Interviewer: The starting design is an 86-residue minibinder against the CSON010336 protein of Culicoides sonorensis.

Target: MPSDLEIEEIHNLLSRHRIQIGKDIEAHLLGLLVKKNVLTLDDEEFVSNGLTIDDKCNRLIEIISKNGYDKFQEFCYSIESEFTKLITDLINDGLNCSKLN

Starting binder: MSRRRFTREEYEYYERILREVKRRFRGEFRDFGNLNKEEVKELVDYIMDNFPELDQQEFGSVFSDLLGDPRLKIDLYFYFKRRKNQ

Predicted structure:
């Protein structure tokens, strides 16, 4: 079971990249996540029912972060080849010194 | 600036670590500039066992250039997080 700190770290990391996440949702990100079994069909419906792109981003970020690093790792591996910019930016941010300042 | 500059002493320390890594894995890693997934895990294990004072930023900054496949940075990140948070 992930700790609250673990969930918050992932949530903050994803939130820093919400603009790119929004663009990718408008492309085909959610469909790929369902195909790769990262999201259920119910999850996809929940995210898609967000009234704004910002709301959709919030909903997706909550689903990915709430189950800790296991879910976040699954997310990254499943979409890296098709959403390379997002995943590269997330992982570089996660490894980078800017997080420590 | 997203990344602080290292002092001369820090650079000298990191260079010593890199020399120790190259000495330790001489003949085992095929290409130090192009590590595969298994070699990345071996590197992470070695560094965390022998240089536990390195934090995530230092580890990423010092060793990211050894990764041949950029996607192996994903493996680095999650393996590091599991080791540090366990």
């Amino acid at each position: 079971m992930p700790s609250d700190l673990e969930i918050e770290e992932i949530h903050n990391l994803l939130s820093r990249h919400r603009i790119q996440i929004g663009k990718d949702i408008e492309a085909h990100l959610l469909g790929l996540l369902v195909k790769k079994n990262v999201l259920t069909l119910d999850d996809e419906e929940f995210v898609s029912n967000g009234l704004t792109i910002d709301d959709k981003c919030n909903r997706l970020i909550e689903i990915i972060s709430k189950n800790g690093y296991d879910k976040f790792q699954e997310f990254c591996y499943s979409i890296e080849s098709e959403f390379t910019k997002l995943i590269t930016d997330l992982i570089n941010d996660g490894l980078n010194c800017s997080k420590l300042n | 600036m997203s990344r602080r500059r290292f002092t001369r002493e820090e650079y000298e320390y990191y260079e010593r670590i890199l020399r120790e890594v190259k000495r330790r894995f001489r003949g085992e890693f095929r290409d130090f500039g192009n590590l595969n997934k298994e070699e990345v895990k071996e590197l992470v294990d070695y560094i965390m066992d022998n240089f536990p004072e390195l934090d995530q930023q230092e580890f990423g900054s010092v060793f990211s250039d050894l990764l041949g496949d950029p996607r192996l940075k994903i493996d680095l990140y999650f393996y590091f997080k599991r080791r540090k948070n366990q």

How does it sit?

Designer: Mainly on its fourth helix. Binder Ile74, Tyr77 and Phe78 cover a largely hydrophobic patch of the target's helices, while binder Arg71, Lys81 and Arg82 pair with target Glu80, Glu9 and Asp70. Every structure and binding outcome here is computed, not measured.

Interviewer: Binder Ile74 rests on target Tyr77, Glu80, Ile87 and Ile91, and binder Phe78 on target Tyr69, Phe72, Gln73 and Cys76. Is I74R with F78L likely to strengthen binding?

Designer: No, it probably weakens it, and no reliable pose emerges. A charge among hydrophobic residues and a lost ring could each be responsible.

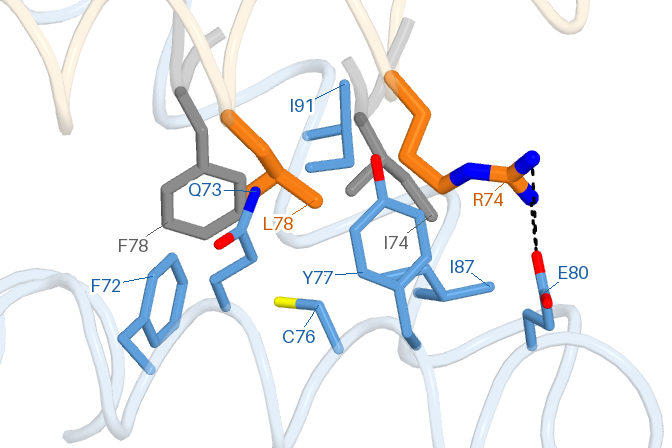
I74R and F78L near target Phe72, Ile87 and Ile91, with old side chains gray, new ones orange and target residues blue. In every panel, a dashed line is a polar contact in that particular model; a bond that most other predictions lack is treated as absent in the text.

Interviewer: Binder Leu76 touches target Leu95, and binder Tyr77 lies against target Tyr69, Phe72, Ile91, Gly94 and Leu95. Is the L76V, Y77F mutant predicted to bind better?

Designer: No, predicted comparable, so the incumbent stays. The pose shifts and the valine loses steady contact, but phenylalanine keeps the tyrosine's partners. The hydroxyl seems dispensable.

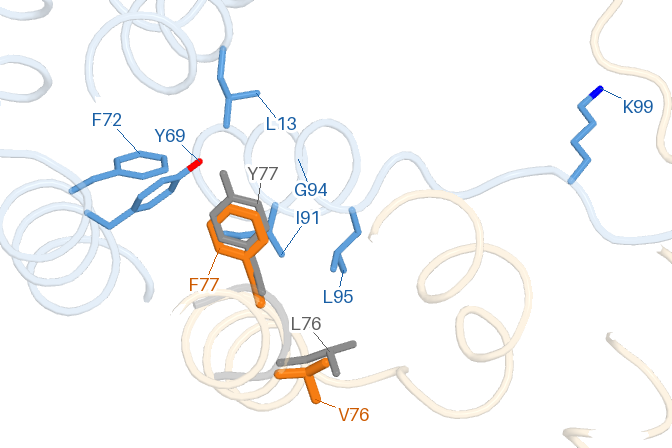
L76V and Y77F near target Tyr69, Phe72, Ile91 and Leu95.

Interviewer: Binder Asp75 hydrogen-bonds to the target's Tyr77. Should I prioritize D75G together with Y77Q, which replaces the binder's own Tyr77?

Designer: No, predicted binding falls, and the placement becomes uncertain. Glutamine is a polar substitute for a packed ring, while glycine removes the hydrogen-bonding group and may loosen the helix.

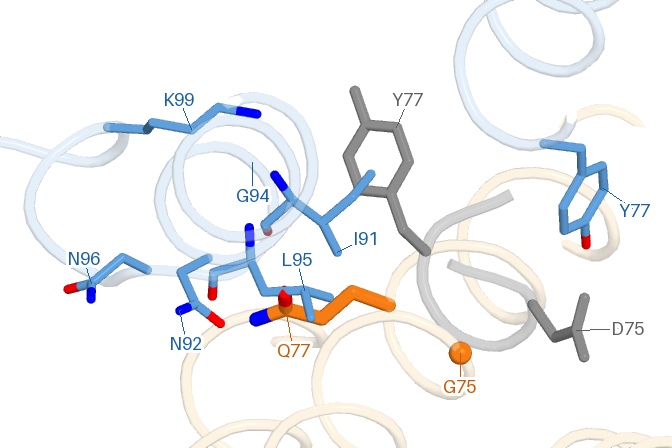
The D75G, Y77Q mutant laid onto the incumbent's pose, near target Tyr77, Ile91 and Leu95.

Interviewer: Binder Lys81 pairs with target Glu9 and, like binder Phe78, leans on target Tyr69. How would binding shift with F78M and K81Y?

Designer: It would likely weaken. With no dependable pose to inspect, I can't divide the blame between the swaps.

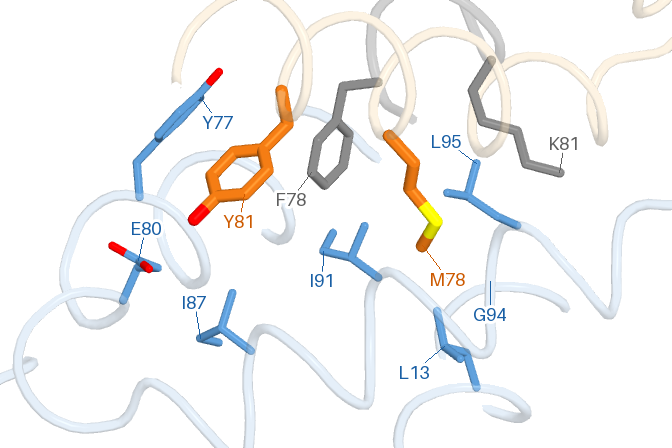
F78M and K81Y, with target Leu13, Ile91 and Leu95.

Interviewer: Binder Gln56, in helix three, hydrogen-bonds to the backbone of target Gly94. Claim: Q56E with F78M binds about as well as the incumbent. True or false?

Designer: True, as modelled. The glutamate only grazes the target. Methionine keeps target Tyr69 and Gln73 but loses Phe72 and Cys76. Binder Lys73 and Arg82 lose hydrogen bonds, while binder Ile74 reaches target Cys76 and binder Lys81 bonds to the Gly94 backbone. Such gains may offset the lost ring.

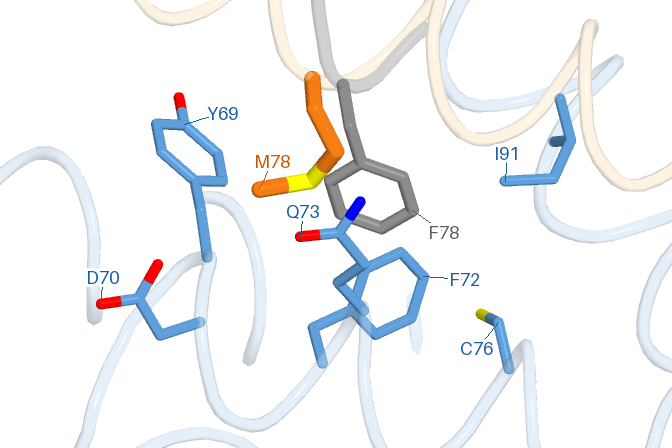
F78M near target Tyr69, Phe72, Gln73 and Cys76.

Interviewer: Is Q56E likely to strengthen binding alongside L76I, which alters the binder leucine touching target Leu95?

Designer: No, probably neutral. The glutamate brushes target Gly94 and Leu95, and the isoleucine has no lasting contact. Neither original contact looks essential.

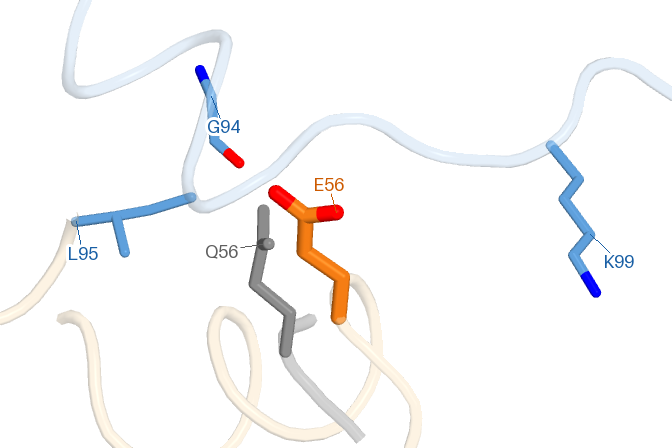
Q56E near target Gly94 and Leu95.

Interviewer: Binder Arg82 forms a salt bridge with target Asp70 and a hydrogen bond with target Gln73. Is R82W, plus L76Y beside target Leu95, predicted to make a better binder?

Designer: No, predicted worse, with no convincing pose. Tryptophan cannot replace the charge pairing, though the bulky tyrosine could also interfere.

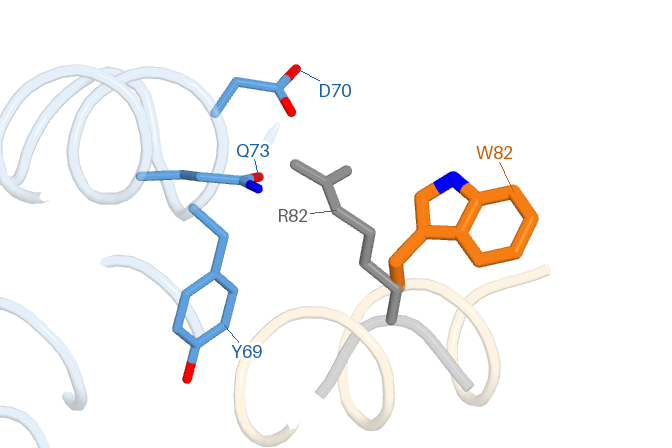
R82W laid onto the incumbent's pose, near target Tyr69, Asp70 and Gln73.

Interviewer: Binder Ser2, in a loop, grazes target Asn96. Should I prioritize S2W with Y77N, at the binder ring covering target Ile91 and Leu95?

Designer: No, expected binding falls, and the binder finds no clear placement. I suspect the small, polar asparagine, since glutamine there accompanies a similar result, but neither swap is isolated.

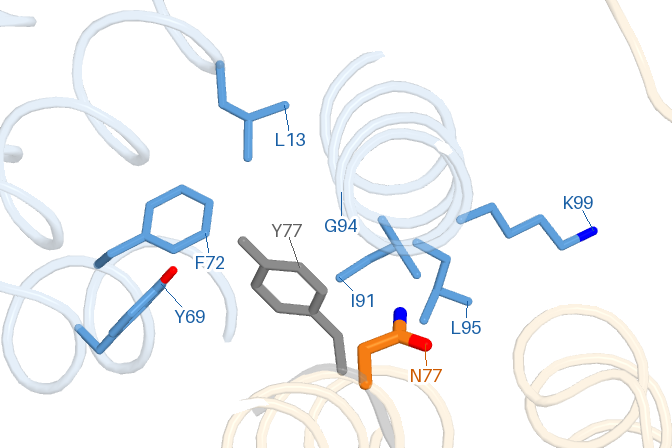
Y77N near target Phe72, Ile91 and Leu95.

Interviewer: Binder Asp55, in a loop, has no regular partner, and binder Gln56 bonds to target Gly94. How would binding shift with D55W and Q56L?

Designer: It would probably not shift, although the pose does. The tryptophan stays unengaged, the leucine makes a backbone hydrogen bond with target Ser98, and binder Ile74 gains target Cys76. This edge appears tolerant.

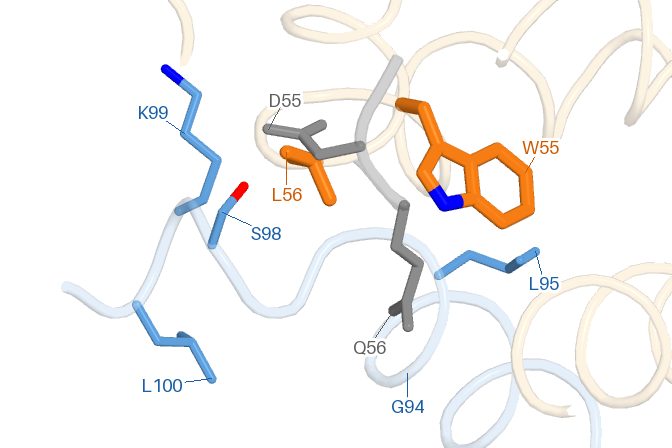
D55W and Q56L near target Gly94, Leu95 and Ser98.

Interviewer: Binder Phe80 makes no steady contact, while binder Lys81 meets target Glu9 and Tyr69. Claim: the F80W, K81M mutant and the incumbent bind about equally.

Designer: False; the mutant is predicted to bind better and becomes the incumbent. Methionine stays on target Tyr69 without the salt bridge, and tryptophan has no steady partner. Binder Lys73 lets go of target Asn92, and binder Tyr77 of target Tyr69. These losses don't explain the gain, but suggest the Glu9 bridge is expendable.

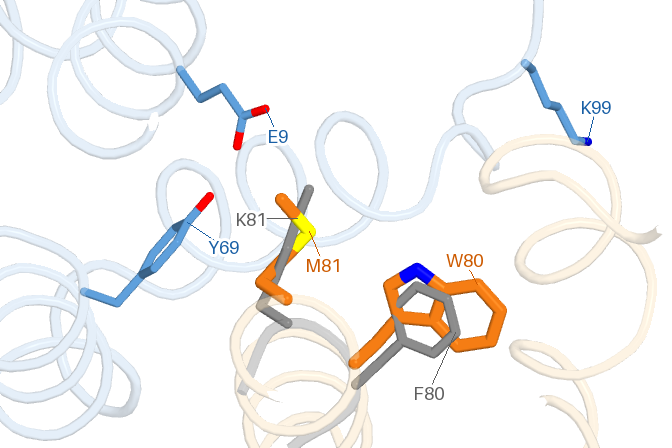
F80W and K81M near target Glu9, Tyr69 and Lys99.

Interviewer: Binder Phe59, in helix three, has no stable target contact, and binder Pro70, in helix four, just skims target Glu80. Is F59L with P70T likely to strengthen binding?

Designer: Yes, likely by a large margin, and both swaps carry forward. Threonine packs against target Glu80 and hydrogen-bonds to target Thr88, which proline's side chain cannot do. Binder Lys73 regains target Asn92 and reaches Leu95, binder Tyr77 trades target Phe72 for Tyr69, and binder Gln56 and Gln57 lose contacts. Threonine is the plausible driver, though the leucine could act indirectly.

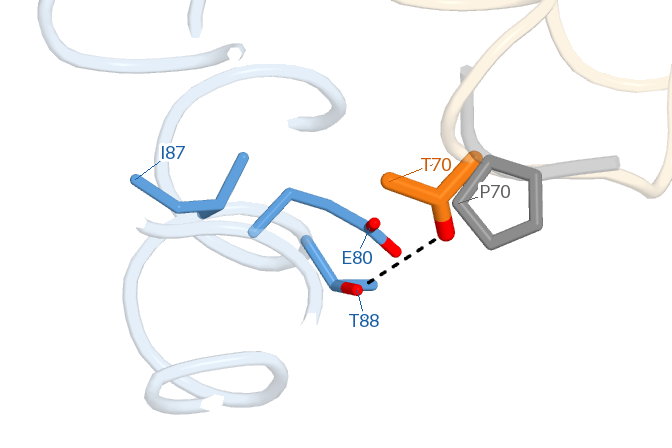
P70T near target Glu80, Ile87 and Thr88.

Interviewer: Binder Phe78 still covers target Tyr69, Phe72, Gln73 and Cys76, and binder Met81 touches Tyr69. Is the F78H, M81Y mutant predicted to be the better binder?

Designer: No, predicted far worse. Histidine bonds to target Asp70 but leaves Phe72 and Cys76, and binder Arg82 loses target Gln73. The new tyrosine touches target Glu6 and Tyr69. The added contacts apparently cannot repay the lost hydrophobic packing.

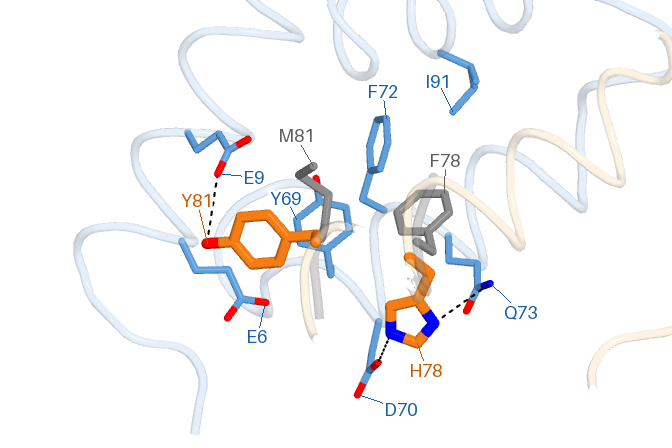
F78H and M81Y near target Glu6, Tyr69, Asp70 and Phe72.

Interviewer: At those same positions, should I prioritize F78H with M81I?

Designer: No, predicted binding falls, though less steeply. Histidine makes the same trade, and isoleucine rests on target Glu9 and Tyr69. Since these mutants differ only at binder position 81, isoleucine seems to suit it better than tyrosine, at least beside histidine.

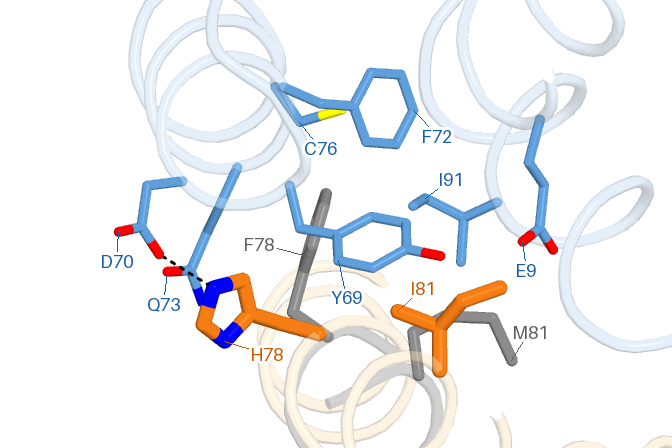
F78H and M81I near target Glu9, Tyr69, Asp70 and Phe72.

Interviewer: Neither binder Phe51, in a loop, nor binder Gln56 now holds the target steadily. How would binding shift with F51Y and Q56D?

Designer: It would probably strengthen, making this the incumbent. Neither new side chain engages the target, but binder Ser64 settles on target Leu95 and Cys97, while binder Tyr77 leaves target Tyr69. The effect may be indirect; the contacts give no clear cause.

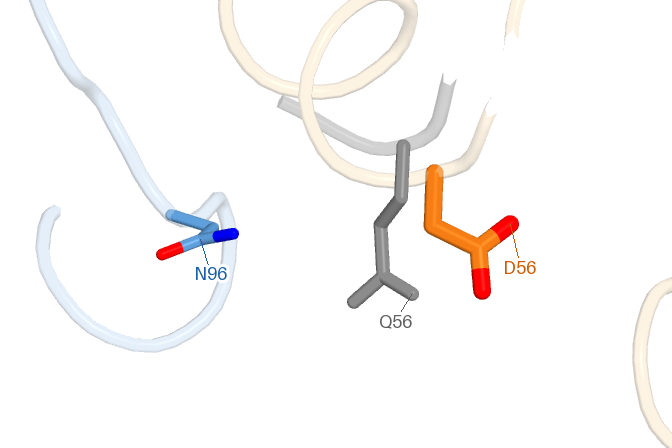
Q56D with target Asn96.

Interviewer: Binder Thr70 rests on target Glu80 and Thr88, hydrogen-bonding to the latter, and binder Phe78 keeps its usual partners. Claim: T70S with F78M binds about as well as the incumbent.

Designer: False; it is predicted to bind far worse. Serine bonds to target Glu80 but loses Thr88, and methionine keeps only target Phe72 and Gln73. F78M is tolerated in an earlier mutant, so threonine's methyl group may matter, although the background differs.

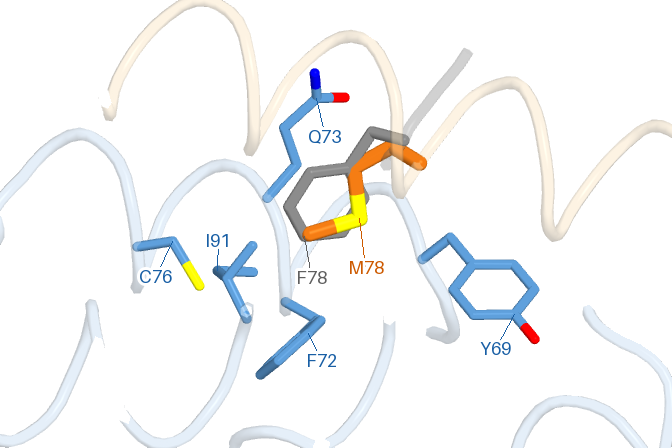
F78M near target Tyr69, Phe72, Gln73 and Cys76.

Interviewer: Binder Arg3 touches target Ser98, and binder Asp65, in helix three, forms a salt bridge with target Lys99. Is R3A with D65Y likely to strengthen binding?

Designer: No, it probably weakens it. Both positions disengage, and binder Ser64 slips off target Leu95. The target's terminal loop seems to provide useful support, perhaps through that charge pair.

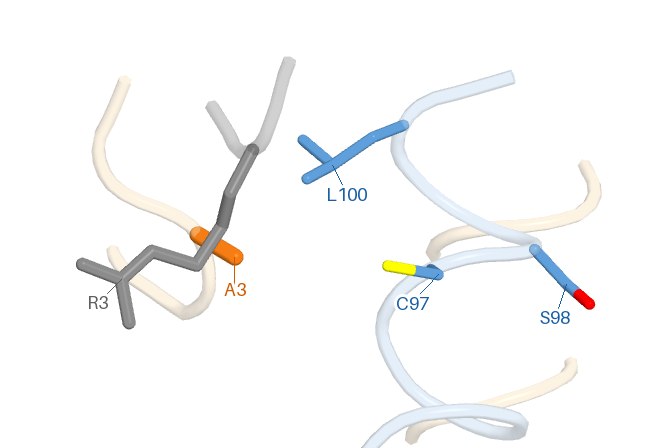
R3A near target Cys97, Ser98 and Leu100.

Interviewer: Binder Gly60 lightly touches target Leu95 and Cys97, and binder Tyr77 sits on target Ile91, Gly94 and Leu95. Is the G60L, Y77T mutant predicted to bind better?

Designer: No, predicted far worse, without a trustworthy pose. Threonine probably cannot fill the ring's space, and leucine may crowd a spot that glycine fits.

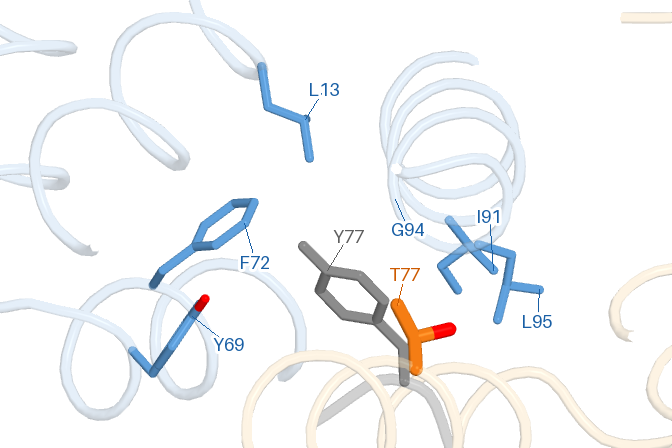
Y77T near target Ile91, Gly94 and Leu95.

Interviewer: Should I prioritize F78L with R82Q, replacing the binder ring on target Phe72 and Cys76 and the arginine holding target Asp70 and Gln73?

Designer: No, computed binding falls. Leucine keeps only target Tyr69 and Gln73, and glutamine holds nothing steadily. Binder Lys37 and Arg71 pick up target Tyr77, but that seems too little to replace the packing and salt bridge.

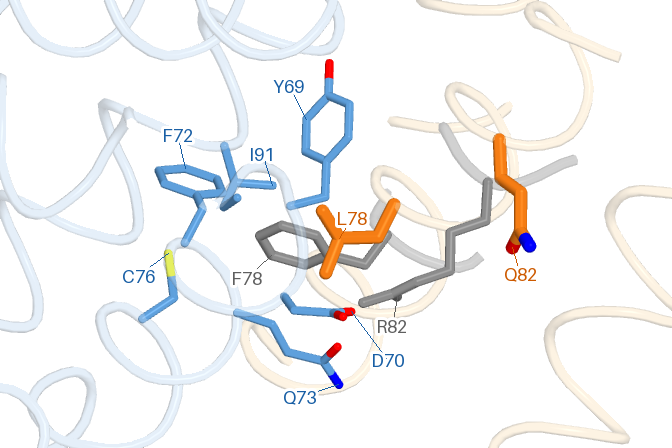
F78L and R82Q near target Tyr69, Asp70, Phe72 and Gln73.

Interviewer: Which design comes out best?

Designer: The one carrying F51Y, Q56D, F59L, P70T, F80W and K81M. It is predicted to bind far better than the start, with a confidently modelled interface in which binder Trp80 now touches target Leu95.

Final binder: MSRRRFTREEYEYYERILREVKRRFRGEFRDFGNLNKEEVKELVDYIMDNYPELDDQELGSVFSDLLGDTRLKIDLYFYWMRRKNQ

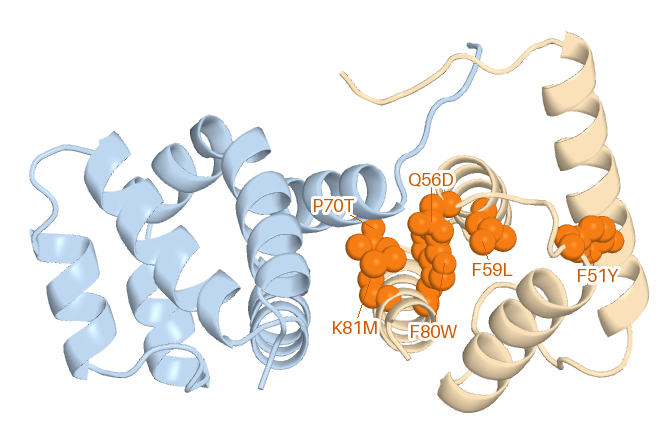
The final complex, with the target pale blue, the binder pale orange and side chains changed from the start as orange spheres.

Interviewer: What does this target want from a binder?

Designer: The predictions favor a hydrophobic face on helix four, though the swaps come in pairs, so individual roles are inferred. That means isoleucine at binder position 74 against target Ile87 and Ile91, tyrosine or phenylalanine at 77 over target Ile91, Gly94 and Leu95, and phenylalanine at 78 reaching target Phe72 and Cys76. Methionine at 81 suits target Tyr69.

Around that core, they favor binder Thr70 for target Thr88, binder Arg82 for target Asp70, and binder Asp65 for target Lys99, keeping the hydrogen bonds of binder Lys73 and Asp75. Binder position 56 is permissive, and 76 tolerates valine or isoleucine.

They argue against a charge at binder position 74, non-aromatic polar residues at 77, histidine or leucine at 78, tyrosine at 81, serine at 70 and giving up the arginine at 82.